# Designing a minibinder against a YbaK domain protein

The binder covers a surface of strands, loops and helices where hydrophobic side chains lie among charged and polar ones. This surface belongs to the target, a YbaK/aminoacyl-tRNA synthetase-associated domain-containing protein.

Target sequence: MTNEDMIYQLLDELGIAYDCLEHEPIFSVIEAAEKGIVLPGQQVKNLFLKNKKGRQFYLVILRDEKTADIRRLAEVLGEKRLSFANSSDLERLLQVQPGAVTPFGLLFDREHRVQLIVDEDVDASQTVGFHPFVNHRTLNIAYTDFLRFLEKAEHPARRIRC

Starting binder, two helices joined by a loop: LEELYREADRLYDEEMAAYDEVQRLPLKNLSMAQNGQKLTKGDIQEAKTAFENFLDATDAYQDIVEEVEAVEAALN

Modelled complex:
Amino acid sequence: MTNEDMIYQLLDELGIAYDCLEHEPIFSVIEAAEKGIVLPGQQVKNLFLKNKKGRQFYLVILRDEKTADIRRLAEVLGEKRLSFANSSDLERLLQVQPGAVTPFGLLFDREHRVQLIVDEDVDASQTVGFHPFVNHRTLNIAYTDFLRFLEKAEHPARRIRC
Amino acid sequence: LEELYREADRLYDEEMAAYDEVQRLPLKNLSMAQNGQKLTKGDIQEAKTAFENFLDATDAYQDIVEEVEAVEAALN
Repeated sequence: MTNEDMIYQLLDELGIAYDCLEHEPIFSVIEAAEKGIVLPGQQVKNLFLKNKKGRQFYLVILRDEKTADIRRLAEVLGEKRLSFANSSDLERLLQVQPGAVTPFGLLFDREHRVQLIVDEDVDASQTVGFHPFVNHRTLNIAYTDFLRFLEKAEHPARRIRC
Repeated sequence: LEELYREADRLYDEEMAAYDEVQRLPLKNLSMAQNGQKLTKGDIQEAKTAFENFLDATDAYQDIVEEVEAVEAALN
């Protein structure tokens, strides 16, 4: 069973409704317009960061149009420096490839090396879209259902202004 | 060892700059389209290139960090 199949099964078991969108690996408003797809009003992206020693990791979810202030995040988190996790880190900790980073990978972080951070500007009354371990699909789920997933994954979200 | 620290700082700065380039085009930003800003197919290709450059930069920085750690361990 693939990780993609596993996440569909888990969401079904939790009773979480999702809308699956199939798209090119780099998805844009151009493709949505060409296909007649109406995008949800909130789009998010994922940053996977690590501290200088490479022992603490942070998965940061923020709106697609924002730019995270990495230096300020380091200060707020009590870290001297934050850098981006590389392909090896992503595969080892979240079982994802670089173009498919997803909080669904938190299911594999059994040692809790990863803290989940959700930017305060992410609107809890809307949906959030995440890859199901492949870069050509996006699952849109209600934010409150995302929180139910996080409870199952034992990775509660920390709300920080990014 | 000091030369390695300087190289690490340079590669870190390159990683951050590569990331800034990835962020320049928020490809799914509906507010951008509503405000009269345009996104083109050329912009999609630029985004692909920026992402590839960013991935290269993350590997380069990790490589120098590992080299620094190996040299530090050998000196202790």

All structures and outcomes here are computed, not measured, so real binding may differ. Each variant is built on and compared with the current lead, initially the starting binder.

## M16→I and K48→Y

Problem: What do M16→I in helix 1 and K48→Y in helix 2 do?

Solution: They are predicted to weaken binding. Position 16 moves from target F84 to I70, and position 48 from target I26 to F27 and E31. The binder shifts, losing packing against target K45 and P98.

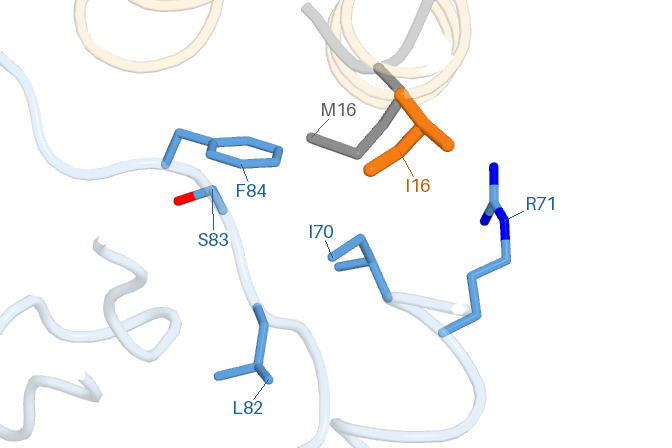
M16→I near target I70 and F84, with the old side chain gray, the new orange and target residues blue. The close-ups each come from a single predicted structure, whose polar contacts are dashed; the description keeps to bonds found in a majority of the models.

## Y19→E and K41→H

Problem: How do Y19→E in helix 1 and K41→H in helix 2 fare?

Solution: This is a far poorer predicted binder, with no reliable placement. In the current lead, Y19 covers target L47 and F84, and K41 pairs with target E34. Burying a charge in that hydrophobic patch is probably costly.

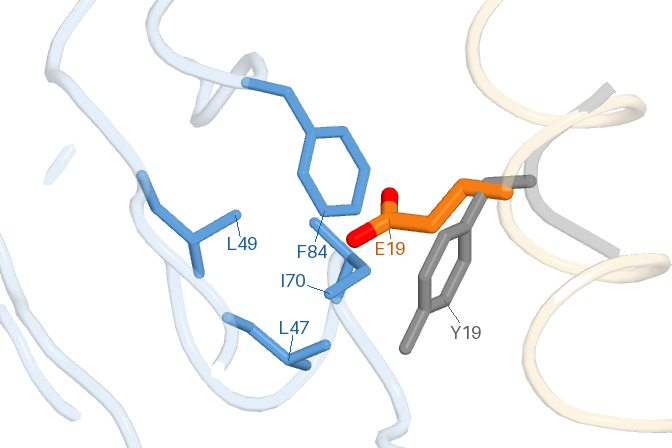
Y19→E, overlaid on the earlier pose, near target L47 and F84.

## K28→V and T40→M

Problem: What follows from K28→V in helix 1 and T40→M in the loop?

Solution: The pair is computed to be unfavorable. K28 touches target F27 and Q43 and makes a backbone hydrogen bond to target D64, which valine only grazes. M40 finds no lasting partner.

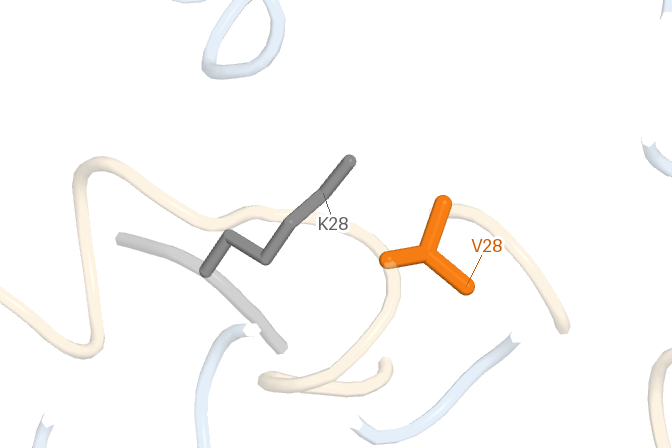
K28→V, with the old binder overlaid on the new pose.

## E15→D and Q62→M

Problem: How do E15→D in helix 1 and Q62→M in helix 2 affect binding?

Solution: Predicted binding weakens. The shorter aspartate loses the hydrogen bond to the target's F84 backbone, while methionine touches target K50 without glutamine's hydrogen bond. Either loss may matter.

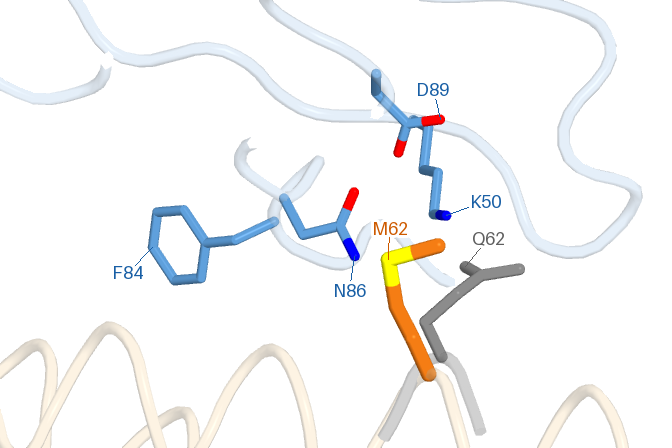
Q62→M near target K50 and N86.

## Y19→F and D59→K

Problem: What happens when Y19→F accompanies D59→K in helix 2?

Solution: Predicted binding is about unchanged. F19 keeps target L47 and F84 and adds A68 and I70, while position 59 stays peripheral. Lost packing on target I26, K45 and P98 may offset the gains. Neither change is kept.

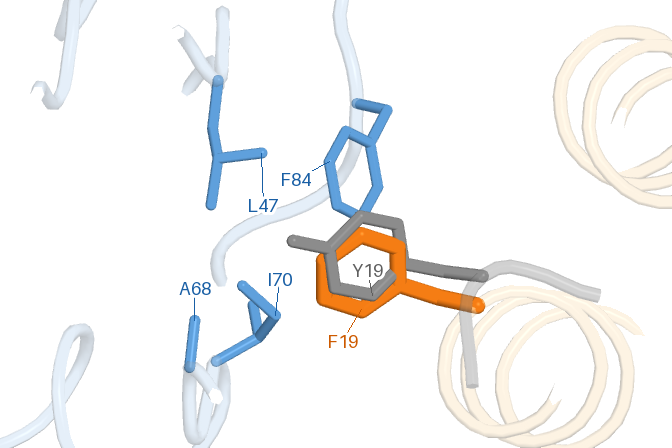
Y19→F among target L47, A68, I70 and F84.

## L27→N and L55→W

Problem: What comes of L27→N in helix 1 and L55→W in helix 2?

Solution: The variant is a poorer predicted binder. Tryptophan reaches beyond target P98 to N86 and L90, but position 27 loses its packing on target S28 and its backbone hydrogen bond with target V29.

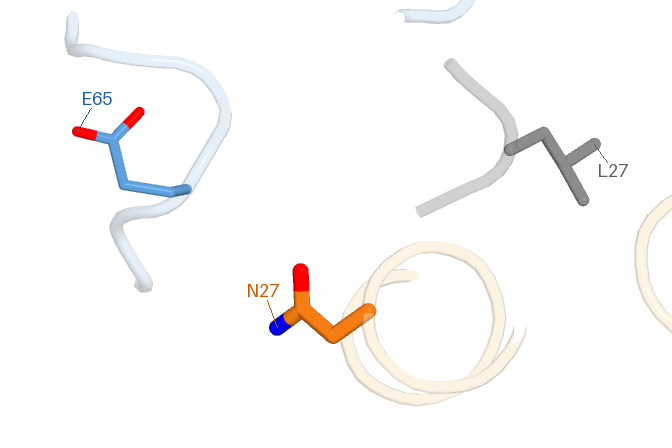
L27→N near target E65, with the old binder overlaid on the new pose.

## Y12→W and L27→I

Problem: Do Y12→W and L27→I, both in helix 1, help or hurt?

Solution: They are computed to be unfavorable. Tryptophan retains the hydrogen bond to the target's L82 backbone but trades packing on target L82 and S83 for R71. I27 disengages from the target.

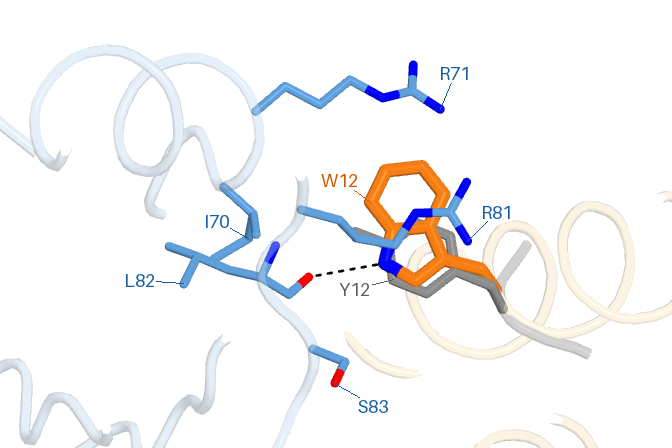
Y12→W near target R71, R81 and L82.

## Y12→E and F54→L

Problem: What results from Y12→E with F54→L in helix 2?

Solution: Predicted binding is much weaker, and the binder's position becomes uncertain. The changes remove rings that lie against the target's R81–F84 stretch, which smaller side chains probably cover less well.

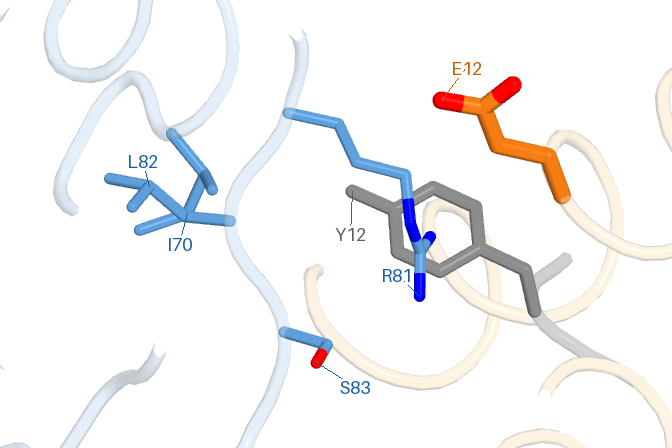
Y12→E near target R81, L82 and S83.

## Y19→L and K28→L

Problem: How does the binder respond to Y19→L and K28→L?

Solution: The changes are predicted to weaken binding. Position 19 exchanges target L47 for I70, and L28 moves to target V29 and I30. In the shifted pose, binder E15 loses its hold on target F84.

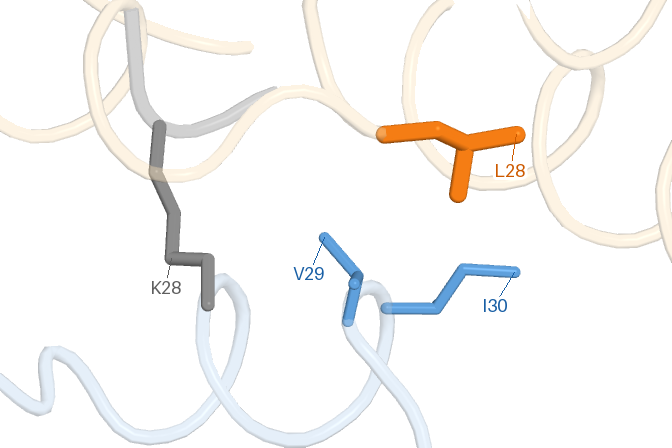
K28→L near target V29 and I30, with the old binder overlaid on the new pose.

## Y12→K and Q23→S

Problem: What do Y12→K and Q23→S do in helix 1?

Solution: They are computed to be highly unfavorable, leaving no dependable pose. Lysine may be repelled by target R81, and serine is probably too short to keep glutamine's hydrogen bond to target K45.

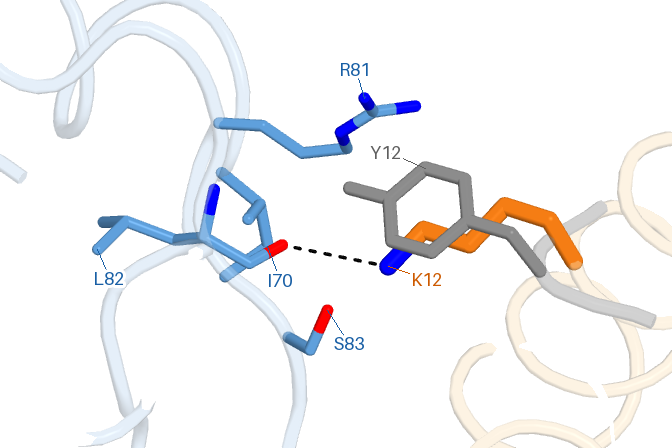
Y12→K near target R81, L82 and S83.

## K28→P and L55→I

Problem: How does K28→P with L55→I compare?

Solution: It is a much poorer predicted binder. Proline, which can distort a helix, meets target I30 and A33, while I55 leaves target P98. The binder shifts, and its Y19 and Q23 lose, respectively, target L47 and the hydrogen bond to target K45.

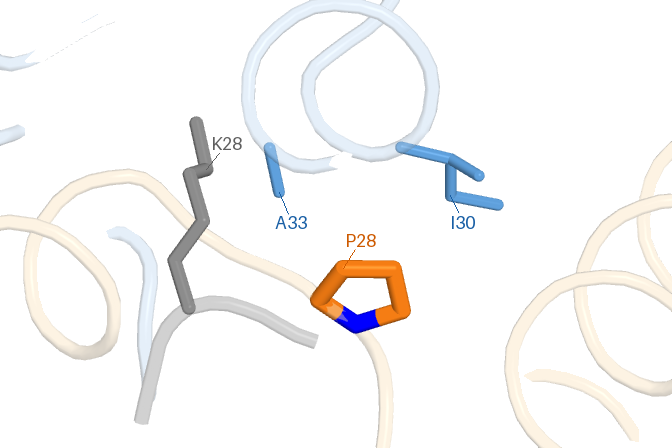
K28→P near target I30 and A33, with the old binder overlaid on the new pose.

## Y12→F and K28→R

Problem: What is the effect of Y12→F and K28→R?

Solution: Binding is predicted to weaken. Without the hydroxyl, F12 cannot hydrogen-bond to the target's L82 backbone. R28 preserves lysine's charge but none of its contacts.

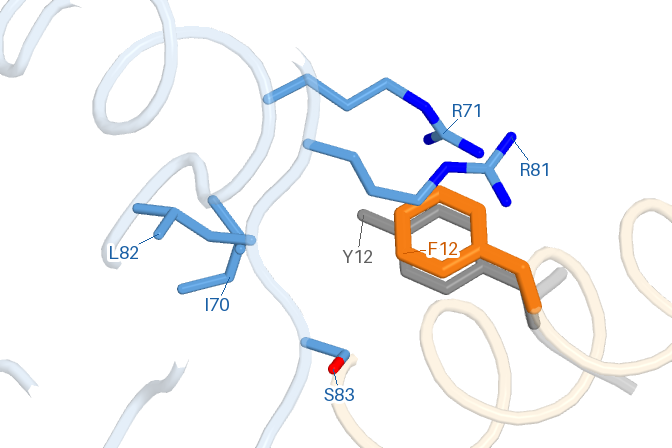
Y12→F near target R81, L82 and S83.

## F54→Q and Q62→R

Problem: How do F54→Q and Q62→R play out in helix 2?

Solution: The combination is computed to be unfavorable. Q54 scarcely reaches target F84. R62 replaces a hydrogen bond to target K50 with a nearby positive charge, which probably repels it.

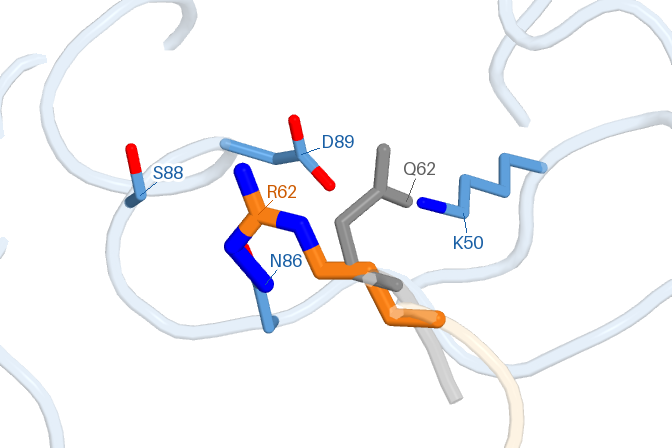
Q62→R near target K50 and N86.

## Y12→R and Y19→V

Problem: What happens with Y12→R and Y19→V?

Solution: Predicted binding weakens sharply, and no trustworthy pose emerges. Arginine would sit by positively charged target R81, and valine is probably too small to span target L47 and F84.

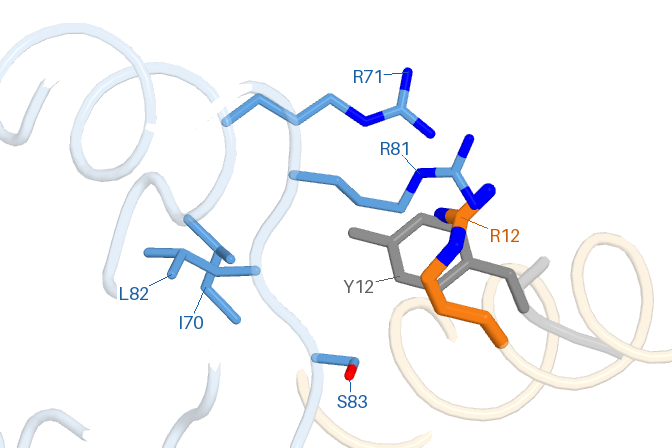
Y12→R near target R71, R81 and L82.

## F54→Q and Y61→H

Problem: What if F54→Q is paired with Y61→H, also in helix 2?

Solution: The result is a poorer predicted binder. Position 54 again loses its packing on target F84, and the shorter histidine gives up tyrosine's hydrogen bond to target R81 while only brushing target S83.

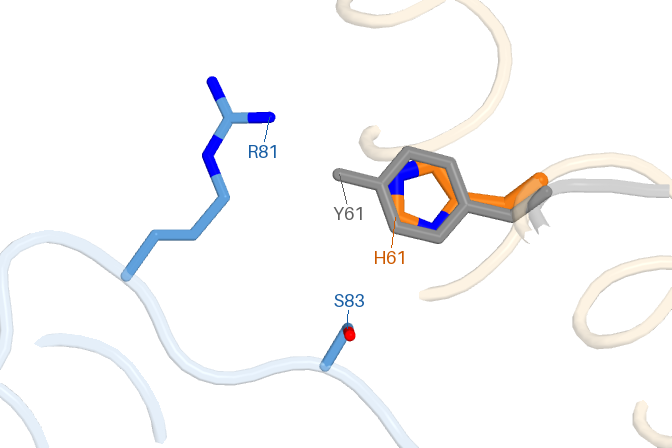
Y61→H near target R81 and S83.

## D9→A and F54→Y

Problem: How does D9→A in helix 1 combine with F54→Y?

Solution: The pair is computed to be strongly unfavorable, with no reliable placement. Alanine cannot form the salt bridge to target R81, and tyrosine's hydroxyl may fit poorly beside target F84.

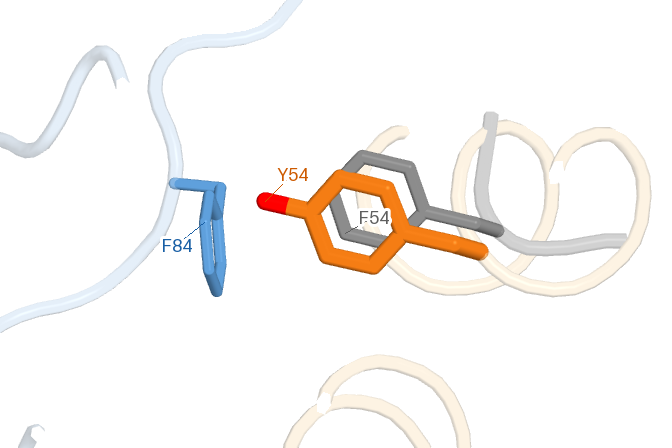
F54→Y, overlaid on the earlier pose, near target F84.

## Y19→F and T58→I

Problem: What does Y19→F do alongside T58→I in helix 2?

Solution: The pair is predicted to strengthen binding, and this variant becomes the current lead. F19 again gains target A68 and I70, while I58 keeps target N86 and adds F84. Binder Q23 now hydrogen-bonds to the target's A68 backbone. Since Y19→F with D59→K is neutral, isoleucine's hydrophobic contact may make the difference, though neither change is tested alone.

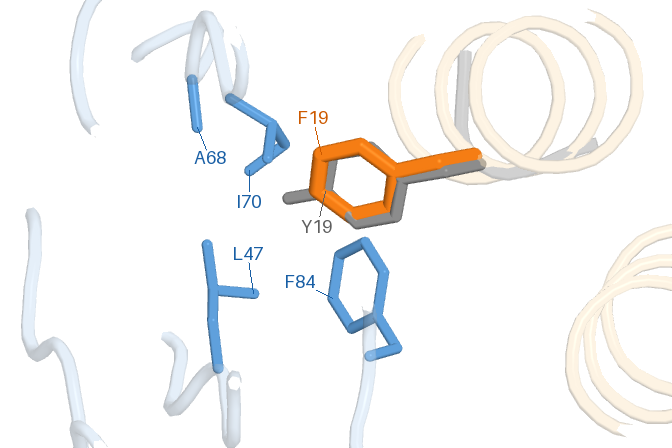
Y19→F among target L47, A68, I70 and F84.

## M16→H and Q23→D

Problem: How do M16→H and Q23→D affect the current lead?

Solution: Predicted binding stays level, and neither is kept. H16 trades packing on target R71 and F84 for a hydrogen bond to the target's L82 backbone. D23 forms a salt bridge with target K45 but loses packing on target T67 and A68. These exchanges may cancel.

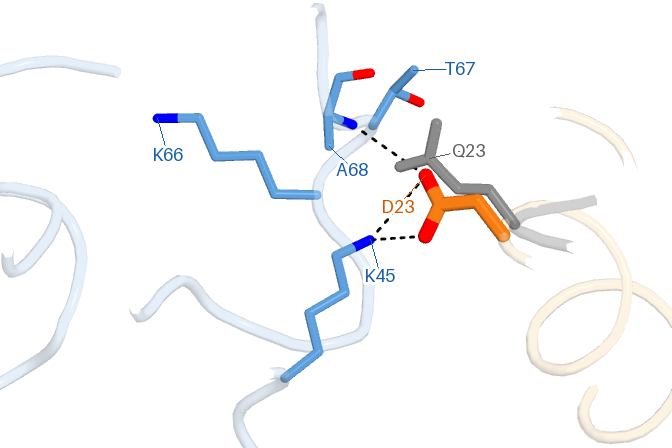
Q23→D near target K45, T67 and A68.

## P26→F and A47→Y

Problem: What follows from P26→F in helix 1 and A47→Y in helix 2?

Solution: This is a better predicted binder, and both changes are kept. Position 26 moves from target F27 to I30 and D64, while Y47 holds target F27 and adds I26. The binder's L39 backbone also gains a hydrogen bond to target E34. The larger rings probably cover this mostly hydrophobic patch more fully.

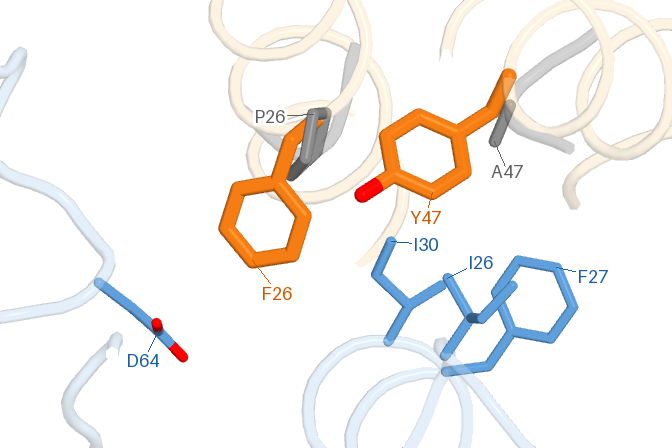
P26→F and A47→Y near target I26, F27, I30 and D64.

## The design with Y19→F, P26→F, A47→Y and T58→I

The best design overall carries these four changes and is a far better predicted binder than the start, with a confidently modelled interface.

Final sequence: LEELYREADRLYDEEMAAFDEVQRLFLKNLSMAQNGQKLTKGDIQEYKTAFENFLDAIDAYQDIVEEVEAVEAALN

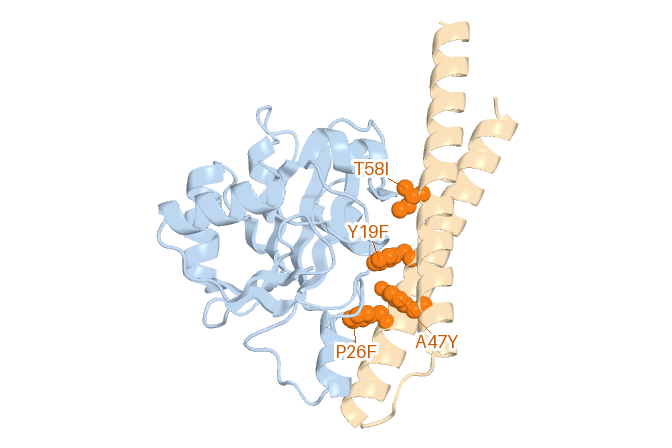
The final complex, target pale blue and binder pale orange, with the changed side chains as orange spheres.

## What this target wants

Because the changes come in pairs, preferences at single positions are inferences. The predictions favor hydrophobic side chains around target F84: phenylalanine at binder positions 19 and 54, and isoleucine at 58. They also favor aromatic rings at binder positions 26 and 47, covering target I26, F27 and I30.

Around these patches, they favor matched polar groups. Binder Y12 and E15 hydrogen-bond to the target backbone at L82 and F84, binder D9 and Y61 engage target R81, and binder Q62 meets target K50.

On the binder, the predictions argue against charge at 12 or 19, smaller side chains at 19 or 54, polar groups at 54, proline at 28, and a positive charge at 62.